# Mutating an antibody Fv against a Moraxella bovoculi MORN repeat-containing protein

Target sequence, possibly a single domain: MLAGAVHAKELPERFNELIRTDEGCYLNNSFPKPKETASWTGGCVDGWADGFGVMRWHSDGVLTETYVGEYKKGRINGVGQYTW

Starting Fv: VH: QVQLLESGGKLVKPGGSLRLSCAASGFTFLDYKAIWIRQAPGKGLEWISYISHYSVTTIYADSLMGRFTISRDNAKNSLYLQMNSLRTEDTAVYYCARQPGGRFQLPDDEPGFDHWGQGTLVTVSS VL: DIVMTQSPLSLPVTPGEPASISCRSSQSLEDYSDLTLLEWYLQKPGQSPQLLIYLVSNRASGVPDRFSGSGSGTDFTLKISRVEAEDAGVYYCMQALQRPNTFGGGTKVEIK

Predicted starting complex, target first:
């Protein structure tokens, strides 16, 4: 069923600030970097990064940022720890 | 102190080209998205172009019809707008503005265009 | 593009009295994460615009608490509880949901 899926190609242009993690979850990416990827260890609810986990960002294969904490509906939520 | 300073506005003839600059100081320019907004004399505000931190994403108002190019040079703390095929309706004060944003965007981290330059006047006339 | 409609066009106000400015969008300004991306700007005479309110109701740094924003969906209001002479200028709402972002036509507040 495609009704609950959210993909960057199917969204209004303002959603071009989204990224899809290696696991297939979407989240806000308002600071895009060249050749960027993200991995997420937490949940994926209705297509969005959700719950507690570790978000790791790579740019051109190099780990650049790590966030440990909660996401809600694809945005950072509450208290967490960010390393860069 | 945070400063954005536009320059390069002048009188040009229709069909001409002009490059505007915006010099940023007093803050880390790379940490901010950058925007051009214009205001025709006696008129309201018009958002015209946006560039992300590393220039990965650029977006233009459709009204520009592909005639303008936004760019930034983070090493020089500078934002640019290359304007080609200028028309009389492009006559306006051009503002640059910054927008905070990053991966750490809690709900309160979407604060809009929190600082604007003073503007530079572009007049397109025969 | 999302159309932003403001009323009134002009608003003369006696110092010390309240003012209320309306803004309506052609579609809901709620995003995927339940944020409502509506902002208010003030352009004082001879000055660049300045941010007053973001996310409907959050005051920007340095903005006095006599300014308040409210609304949801497509209907939004900026209120000034007791207008002061320094509040004169043109007020713009802006939607930040979609790029290009779009401004309302402006409301000129005059102190009488």
């Amino acid at each position: 069923m495609l009704a609950g899926a959210v993909h960057a190609k199917e969204l209004p242009e303002r959603f071009n600030e989204l990224i899809r993690t290696d696991e297939g979850c979407y989240l806000n990416n308002s600071f895009p970097k060249p050749k960027e990827t993200a991995s997420w260890t937490g949940g994926c609810v209705d297509g969005w990064a959700d719950g507690f986990g570790v978000m790791r960002w790579h740019s051109d294969g190099v780990l650049t940022e790590t966030y440990v904490g909660e996401y809600k509906k694809g945005r950072i939520n509450g208290v967490g720890q960010y390393t860069w | 102190q945070v400063q954005l300073l536009e320059s390069g506005g002048k009188l040009v003839k229709p069909g001409g080209s002009l490059r505007l600059s915006c010099a940023a100081s007093g803050f880390t320019f790379l940490d901010y998205k950058a925007i051009w907004i214009r205001q025709a004399p006696g008129k309201g505000l018009e958002w015209i172009s946006y560039i992300s931190h590393y220039s990965v994403t650029t977006i233009y108002a459709d009204s520009l019809m592909g005639r303008f190019t936004i760019s930034r040079d983070n090493a020089k703390n500078s934002l640019y707008l290359q304007m080609n095929s200028l028309r009389t309706e492009d006559t306006a004060v051009y503002y640059c503005a910054r927008q905070p944003g990053g991966r750490f965007q809690l709900p309160d981290d979407e604060p809009g265009f929190d600082h604007w330059g003073q503007g530079t006047l572009v007049t397109v006339s025969s | 593009d999302i159309v932003m409609t403001q009323s009134p066009l002009s608003l003369p106000v006696t110092p010390g009295e309240p003012a209320s400015i309306s803004c309506r969008s052609s579609q809901s300004l709620e995003d995927y994460s339940d944020l409502t991306l509506l902002e208010w700007y003030l352009q004082k005479p001879g000055q660049s615009p300045q941010l007053l309110i973001y996310l409907v109701s959050n005051r920007a740094s340095g903005v006095p608490d006599r300014f308040s924003g409210s609304g949801s969906g497509t209907d939004f209001t900026l209120k000034i509880s007791r207008v002061e002479a320094e509040d004169a200028g043109v007020y713009y709402c802006m939607q930040a949901l979609q790029r290009p972002n779009t401004f309302g036509g402006g409301t000129k507040v005059e102190i009488k």

The site consisted of the target's loops at Arg14–Glu17, Asn29–Pro34 and Lys72–Gly78, plus nearby strand residues such as Asn28, Glu36, Trp48, Glu65 and Tyr82. Antibody residues carry H: or L: for the heavy or light chain, and unprefixed residues are the target's. Numbering is sequential along each chain.

All structures and binding effects here were computed, not observed. Each candidate was compared with its parent, the best design up to that point.

## Candidate 1: L:Y32Q and L:P100S

This pair, in CDR-L1 and CDR-L3, came out ahead in the prediction and became the parent. L:Tyr32 had lain against Phe15, Leu18, Trp48 and Arg75. The slimmer glutamine kept Trp48 and a hydrogen bond to Asn28, and traded the bond to Arg75 for one to the Lys73 backbone. A flexible amide may suit this partly polar spot. Position L:100 had no stable contact either way, though its contribution could not be excluded.

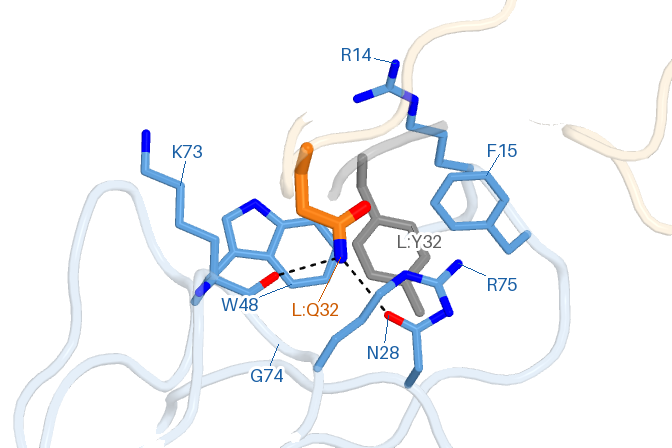
L:Y32Q near Asn28, Trp48 and Lys73, with the old side chain gray, the new one orange and target residues blue. Dashes in these pictures mark polar contacts in a single prediction; some don't hold up in repeat predictions, and the text doesn't count them.

## Candidate 2: L:D31V and L:Q32W

These CDR-L1 mutations scored far below the parent. Valine touched Phe15 but gave up the aspartate's salt bridge to Arg75, while tryptophan lost the hydrogen bonds to Asn28 and Lys73. The pose shifted, and the new hydrophobic contacts apparently could not replace the polar ones.

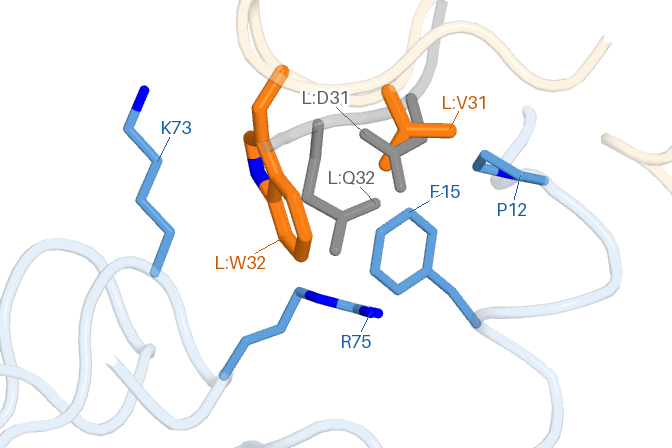
L:Q32W and L:D31V near Phe15, Lys73 and Arg75, with the old binder overlaid on the new pose.

## Candidate 3: H:R103L and L:L97I

Predicted affinity was lower with these mutations in the CDR3 loops. H:Arg103 had formed salt bridges with Glu36 and Glu65, hydrogen-bonded to Asn29 and the Phe31 backbone, and rested against Trp57 and Tyr82. Leucine, shorter and uncharged, kept none of this, and the pose moved. That probably outweighed a new backbone hydrogen bond between L:Ile97 and Arg14.

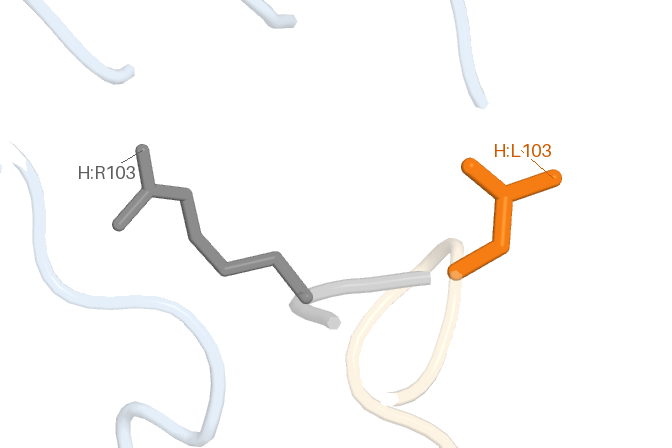
H:R103L with the old binder overlaid on the new pose, and no target residue close enough to draw.

## Candidate 4: L:Q32Y and L:Q98L

Restoring the CDR-L1 tyrosine alongside a CDR-L3 leucine was computed to be unfavorable. Tyrosine regained Phe15 and Leu18 but lost the Lys73 backbone bond, and leucine leaned more fully on Arg14. Elsewhere, H:Arg103 lost its hydrogen bonds to Asn29 and Phe31, so the cost may not have been purely local.

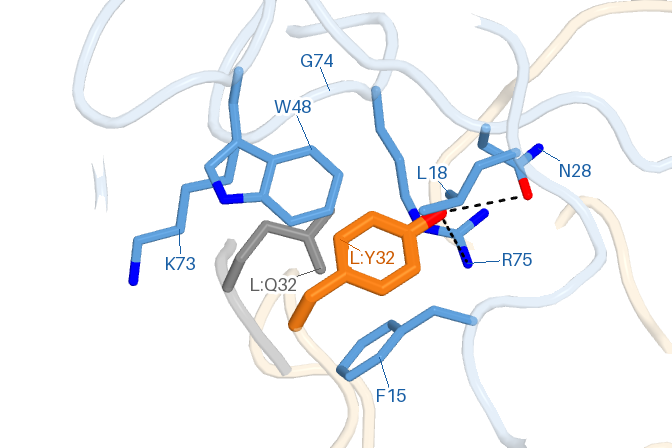
L:Q32Y near Phe15, Leu18, Asn28, Trp48 and Lys73.

## Candidate 5: L:E30L and L:S33Q

The calculation disfavored this CDR-L1 pair. Position L:30 stayed off the target. L:Gln33 kept the serine's hydrogen bond to Arg75 and reached Trp48 and the Lys73 backbone, but the pose shifted and L:Gln32 lost its bonds to Asn28 and Lys73. The adjacent glutamines may have competed for space.

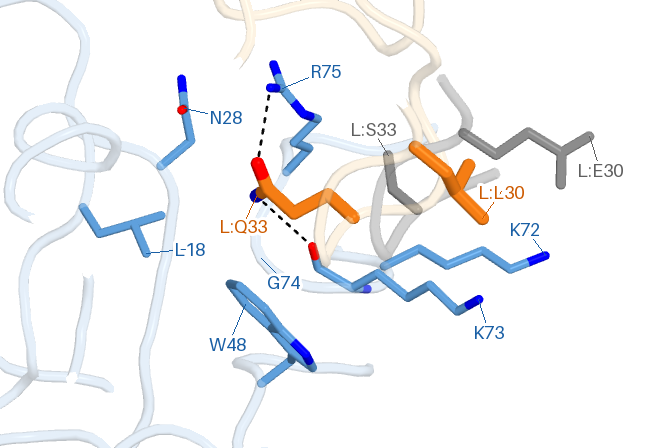
L:S33Q and L:E30L, with Asn28, Trp48, Lys73 and Arg75.

## Candidate 6: H:S52L and L:D34P

With these mutations in CDR-H2 and CDR-L1, the candidate fell far behind in the prediction. H:Ser52 had sat against Pro32, and L:Asp34 had only grazed Lys72. No reliable binding geometry emerged, so the new contacts could not be interpreted.

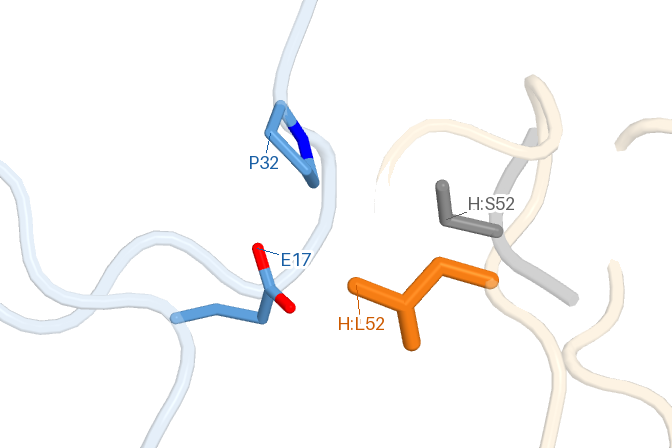
H:S52L near Glu17 and Pro32.

## Candidate 7: L:Q32Y and L:R99Y

Tyrosines in CDR-L1 and CDR-L3 scored below the parent. L:Tyr32 again bonded to Arg75 in place of the Lys73 backbone, and L:Tyr99 reduced a salt bridge with Glu17 to a neutral hydrogen bond. Either could have been costly, even though L:Asp34 gained a salt bridge to Lys73.

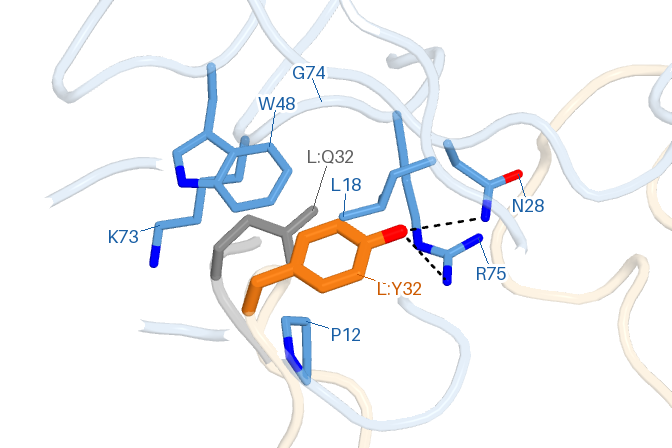
L:Q32Y near Leu18, Asn28, Trp48 and Arg75.

## Candidate 8: H:F29L and H:H53Q

These mutations in CDR-H1 and CDR-H2 were favored by the calculation and carried forward into a new parent. H:Gln53 kept the histidine's contact with Phe31 and added a hydrogen bond to the Ser30 backbone, plausibly because its flexible amide could reach that loop's main chain. Position H:29 had no lasting target contact, but an indirect effect remained possible.

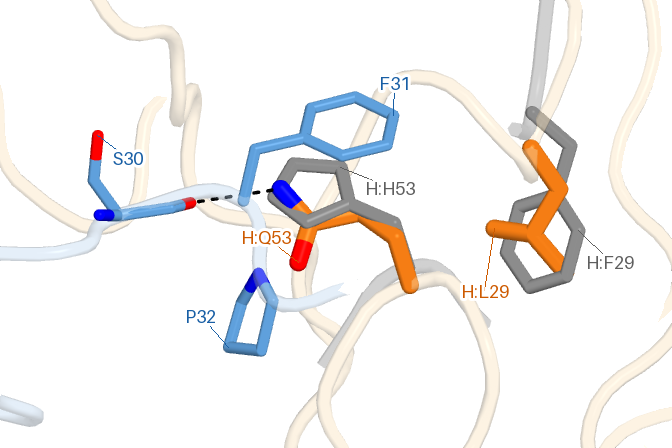
H:H53Q and H:F29L, with Ser30, Phe31 and Pro32.

## Candidate 9: H:E110R and L:L35N

This CDR-H3 and CDR-L1 combination came out behind in the prediction. Both original residues had touched Arg75, the glutamate through a salt bridge. H:Arg110 left the target, asparagine only brushed Arg75, and the pose changed. Reversing the charge beside a target arginine was a likely contributor.

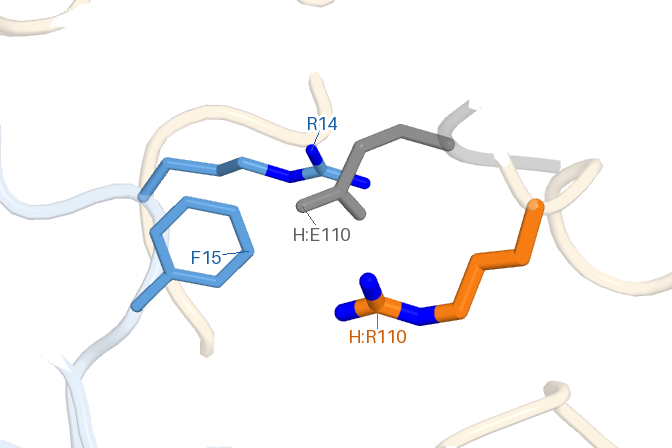
H:E110R with Arg14 and Phe15, the old binder overlaid on the new pose.

## Candidate 10: H:S52G and L:L97I

Predicted affinity was much lower for this CDR-H2 and CDR-L3 pair. Glycine lost the serine's contact with Pro32, while position L:97 stayed marginal. So small a contact change hardly explained the drop, though glycine may also have loosened CDR-H2.

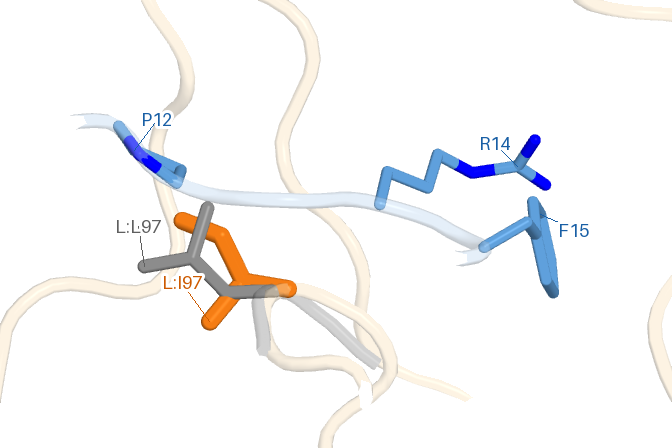
L:L97I near Pro12, Arg14 and Phe15.

## Candidate 11: H:Q53H and L:Q32Y

Reverting both glutamines was computed to be unfavorable. The rings still met Phe31 and Trp48, respectively, but the backbone hydrogen bonds to Ser30 and Lys73 disappeared. This supported the value of the glutamines without separating their effects.

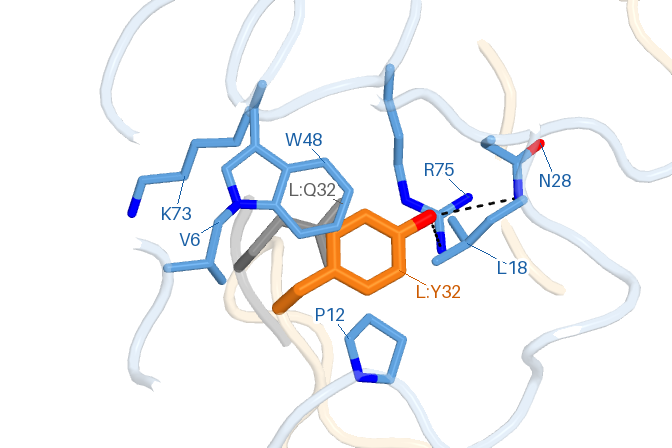
L:Q32Y near Leu18, Asn28, Trp48, Lys73 and Arg75.

## Candidate 12: H:Q53H and H:R103Y

These heavy-chain mutations scored far below the parent. Histidine again lacked the Ser30 bond, and H:Tyr103 touched only Phe31, abandoning Glu36, Glu65, Trp57 and Tyr82. As with leucine, a neutral side chain seemed a poor match for the glutamates, even though it removed a like-charge approach to the target's Lys33.

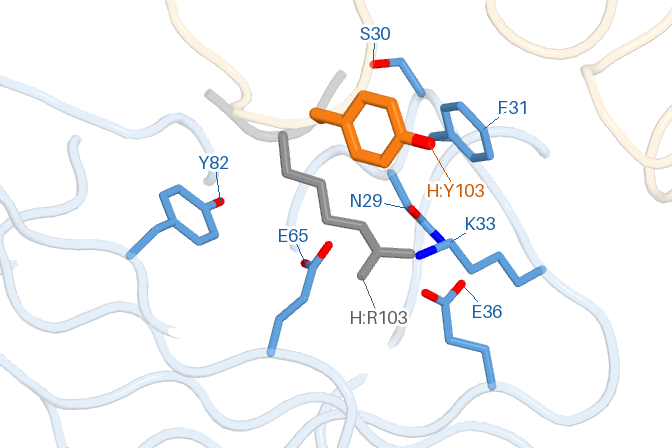
H:R103Y near Phe31, Glu36, Glu65 and Tyr82.

## Candidate 13: L:L35P and L:L37F

The calculation strongly disfavored these CDR-L1 mutations. Proline largely withdrew from Arg75, and phenylalanine reached Arg14 from a previously marginal position. The H:Glu110–Arg75 salt bridge and L:Gln32–Asn28 hydrogen bond also vanished, suggesting that proline's rigidity or the added bulk disturbed the loop's surroundings.

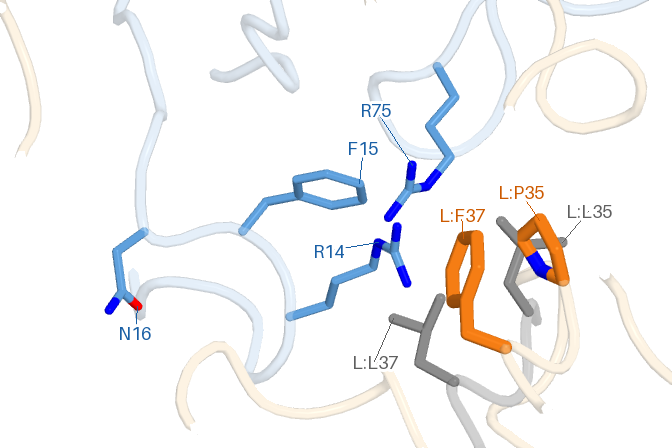
L:L37F and L:L35P near Arg14, Phe15, Asn16 and Arg75.

## Candidate 14: H:T57V and L:D31Q

This CDR-H2 and CDR-L1 pair came out far behind in the prediction. Valine lacked the hydroxyl that had bonded to Glu17, and glutamine lacked the charge that had paired with Arg75. L:Gln32 also lost its hydrogen bonds. Together with candidate 2, this suggested that L:Asp31 helped anchor CDR-L1.

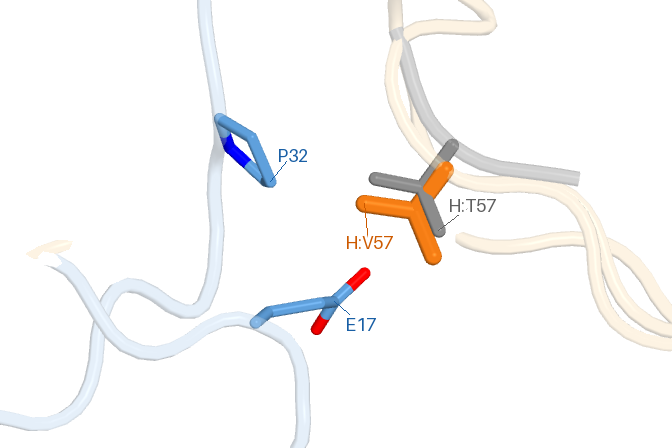
H:T57V near Glu17 and Pro32.

## Candidate 15: H:S52L and L:S100E

Predicted affinity dropped sharply with these CDR-H2 and CDR-L3 mutations. Leucine kept Pro32 and added Asn16 and Glu17, but H:Tyr50 lost its hydrogen bond to Glu17 and H:Lys33 left Ser30, perhaps through crowding. L:Glu100 made no stable contact where serine had skimmed Arg14.

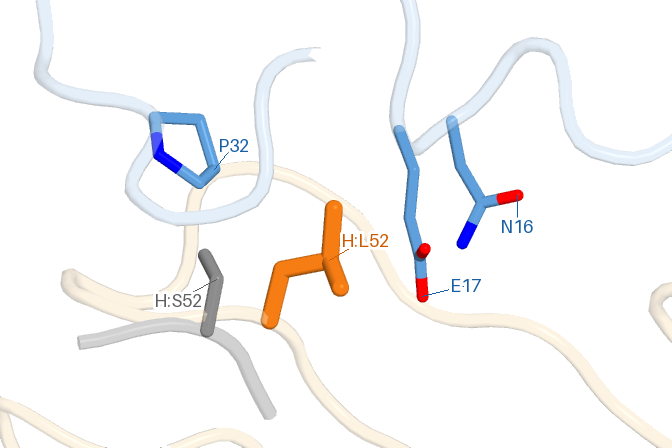
H:S52L near Asn16, Glu17 and Pro32.

## Candidate 16: H:T57Q and H:I59V

These mutations on the CDR-H2 side scored about level with the parent, which was retained. Glutamine exchanged the threonine's hydrogen bond with Glu17 for one to the Asn16 backbone and touched Pro32. Valine newly met Asn16, while H:Lys33 lost Ser30. The gains and losses apparently balanced.

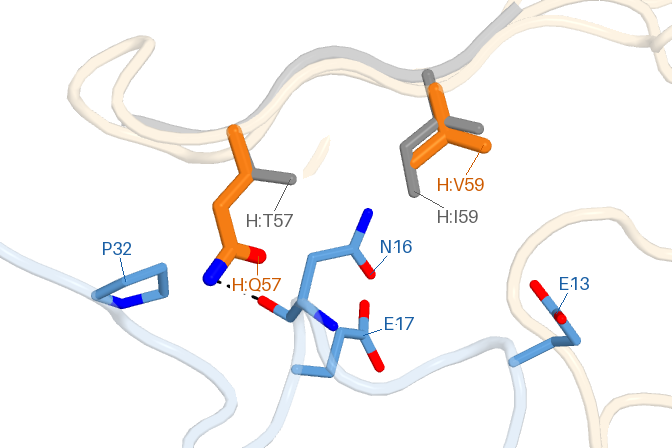
H:T57Q and H:I59V near Asn16, Glu17 and Pro32.

## The best design and what the target wants

Candidate 8 was best overall, carrying H:F29L, H:H53Q, L:Y32Q and L:P100S. Its predicted affinity was far higher than that of the starting Fv, with moderate confidence in the modelled interface.

Final Fv: VH: QVQLLESGGKLVKPGGSLRLSCAASGFTLLDYKAIWIRQAPGKGLEWISYISQYSVTTIYADSLMGRFTISRDNAKNSLYLQMNSLRTEDTAVYYCARQPGGRFQLPDDEPGFDHWGQGTLVTVSS VL: DIVMTQSPLSLPVTPGEPASISCRSSQSLEDQSDLTLLEWYLQKPGQSPQLLIYLVSNRASGVPDRFSGSGSGTDFTLKISRVEAEDAGVYYCMQALQRSNTFGGGTKVEIK

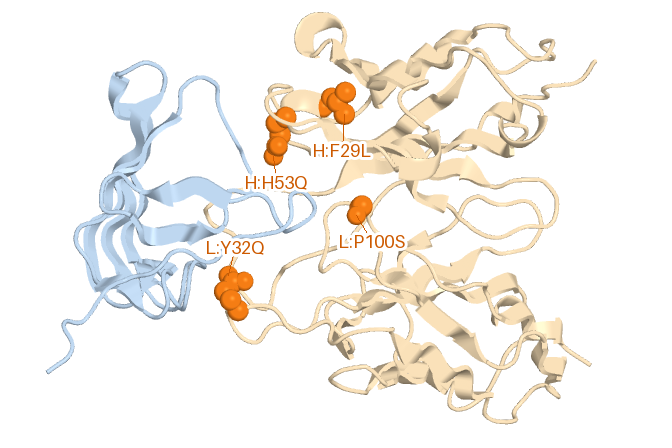
The final complex, with the target pale blue, the binder pale orange and side chains that differ from the start as orange spheres.

Because mutations came in pairs, preferences at single positions remained inferences. On the heavy chain, the predictions favored a long, positive side chain at H:103 for Glu36 and Glu65, with aromatic H:Phe104 against Tyr82 and Trp84. Along the Ser30–Pro34 loop, they favored glutamine at H:53 and serine, rather than leucine or glycine, at H:52, while H:Tyr54 and H:Val56 supplied nonpolar contact. H:Tyr50 bonded to Glu17, and H:57 accepted threonine or glutamine.

Around Arg75, they favored acidic L:Asp31 and H:Glu110, a small hydroxyl at L:33 and leucine at L:35. At L:32, glutamine bridging Asn28 and the Lys73 backbone was preferred to an aromatic ring.

Overall, the predictions favored adding hydrogen bonds to the target's loop backbone while preserving the charge pairs at Arg75, Glu36 and Glu65. They argued against neutralizing those pairs, putting proline at L:34 or L:35, or trading polar contacts for hydrophobic bulk.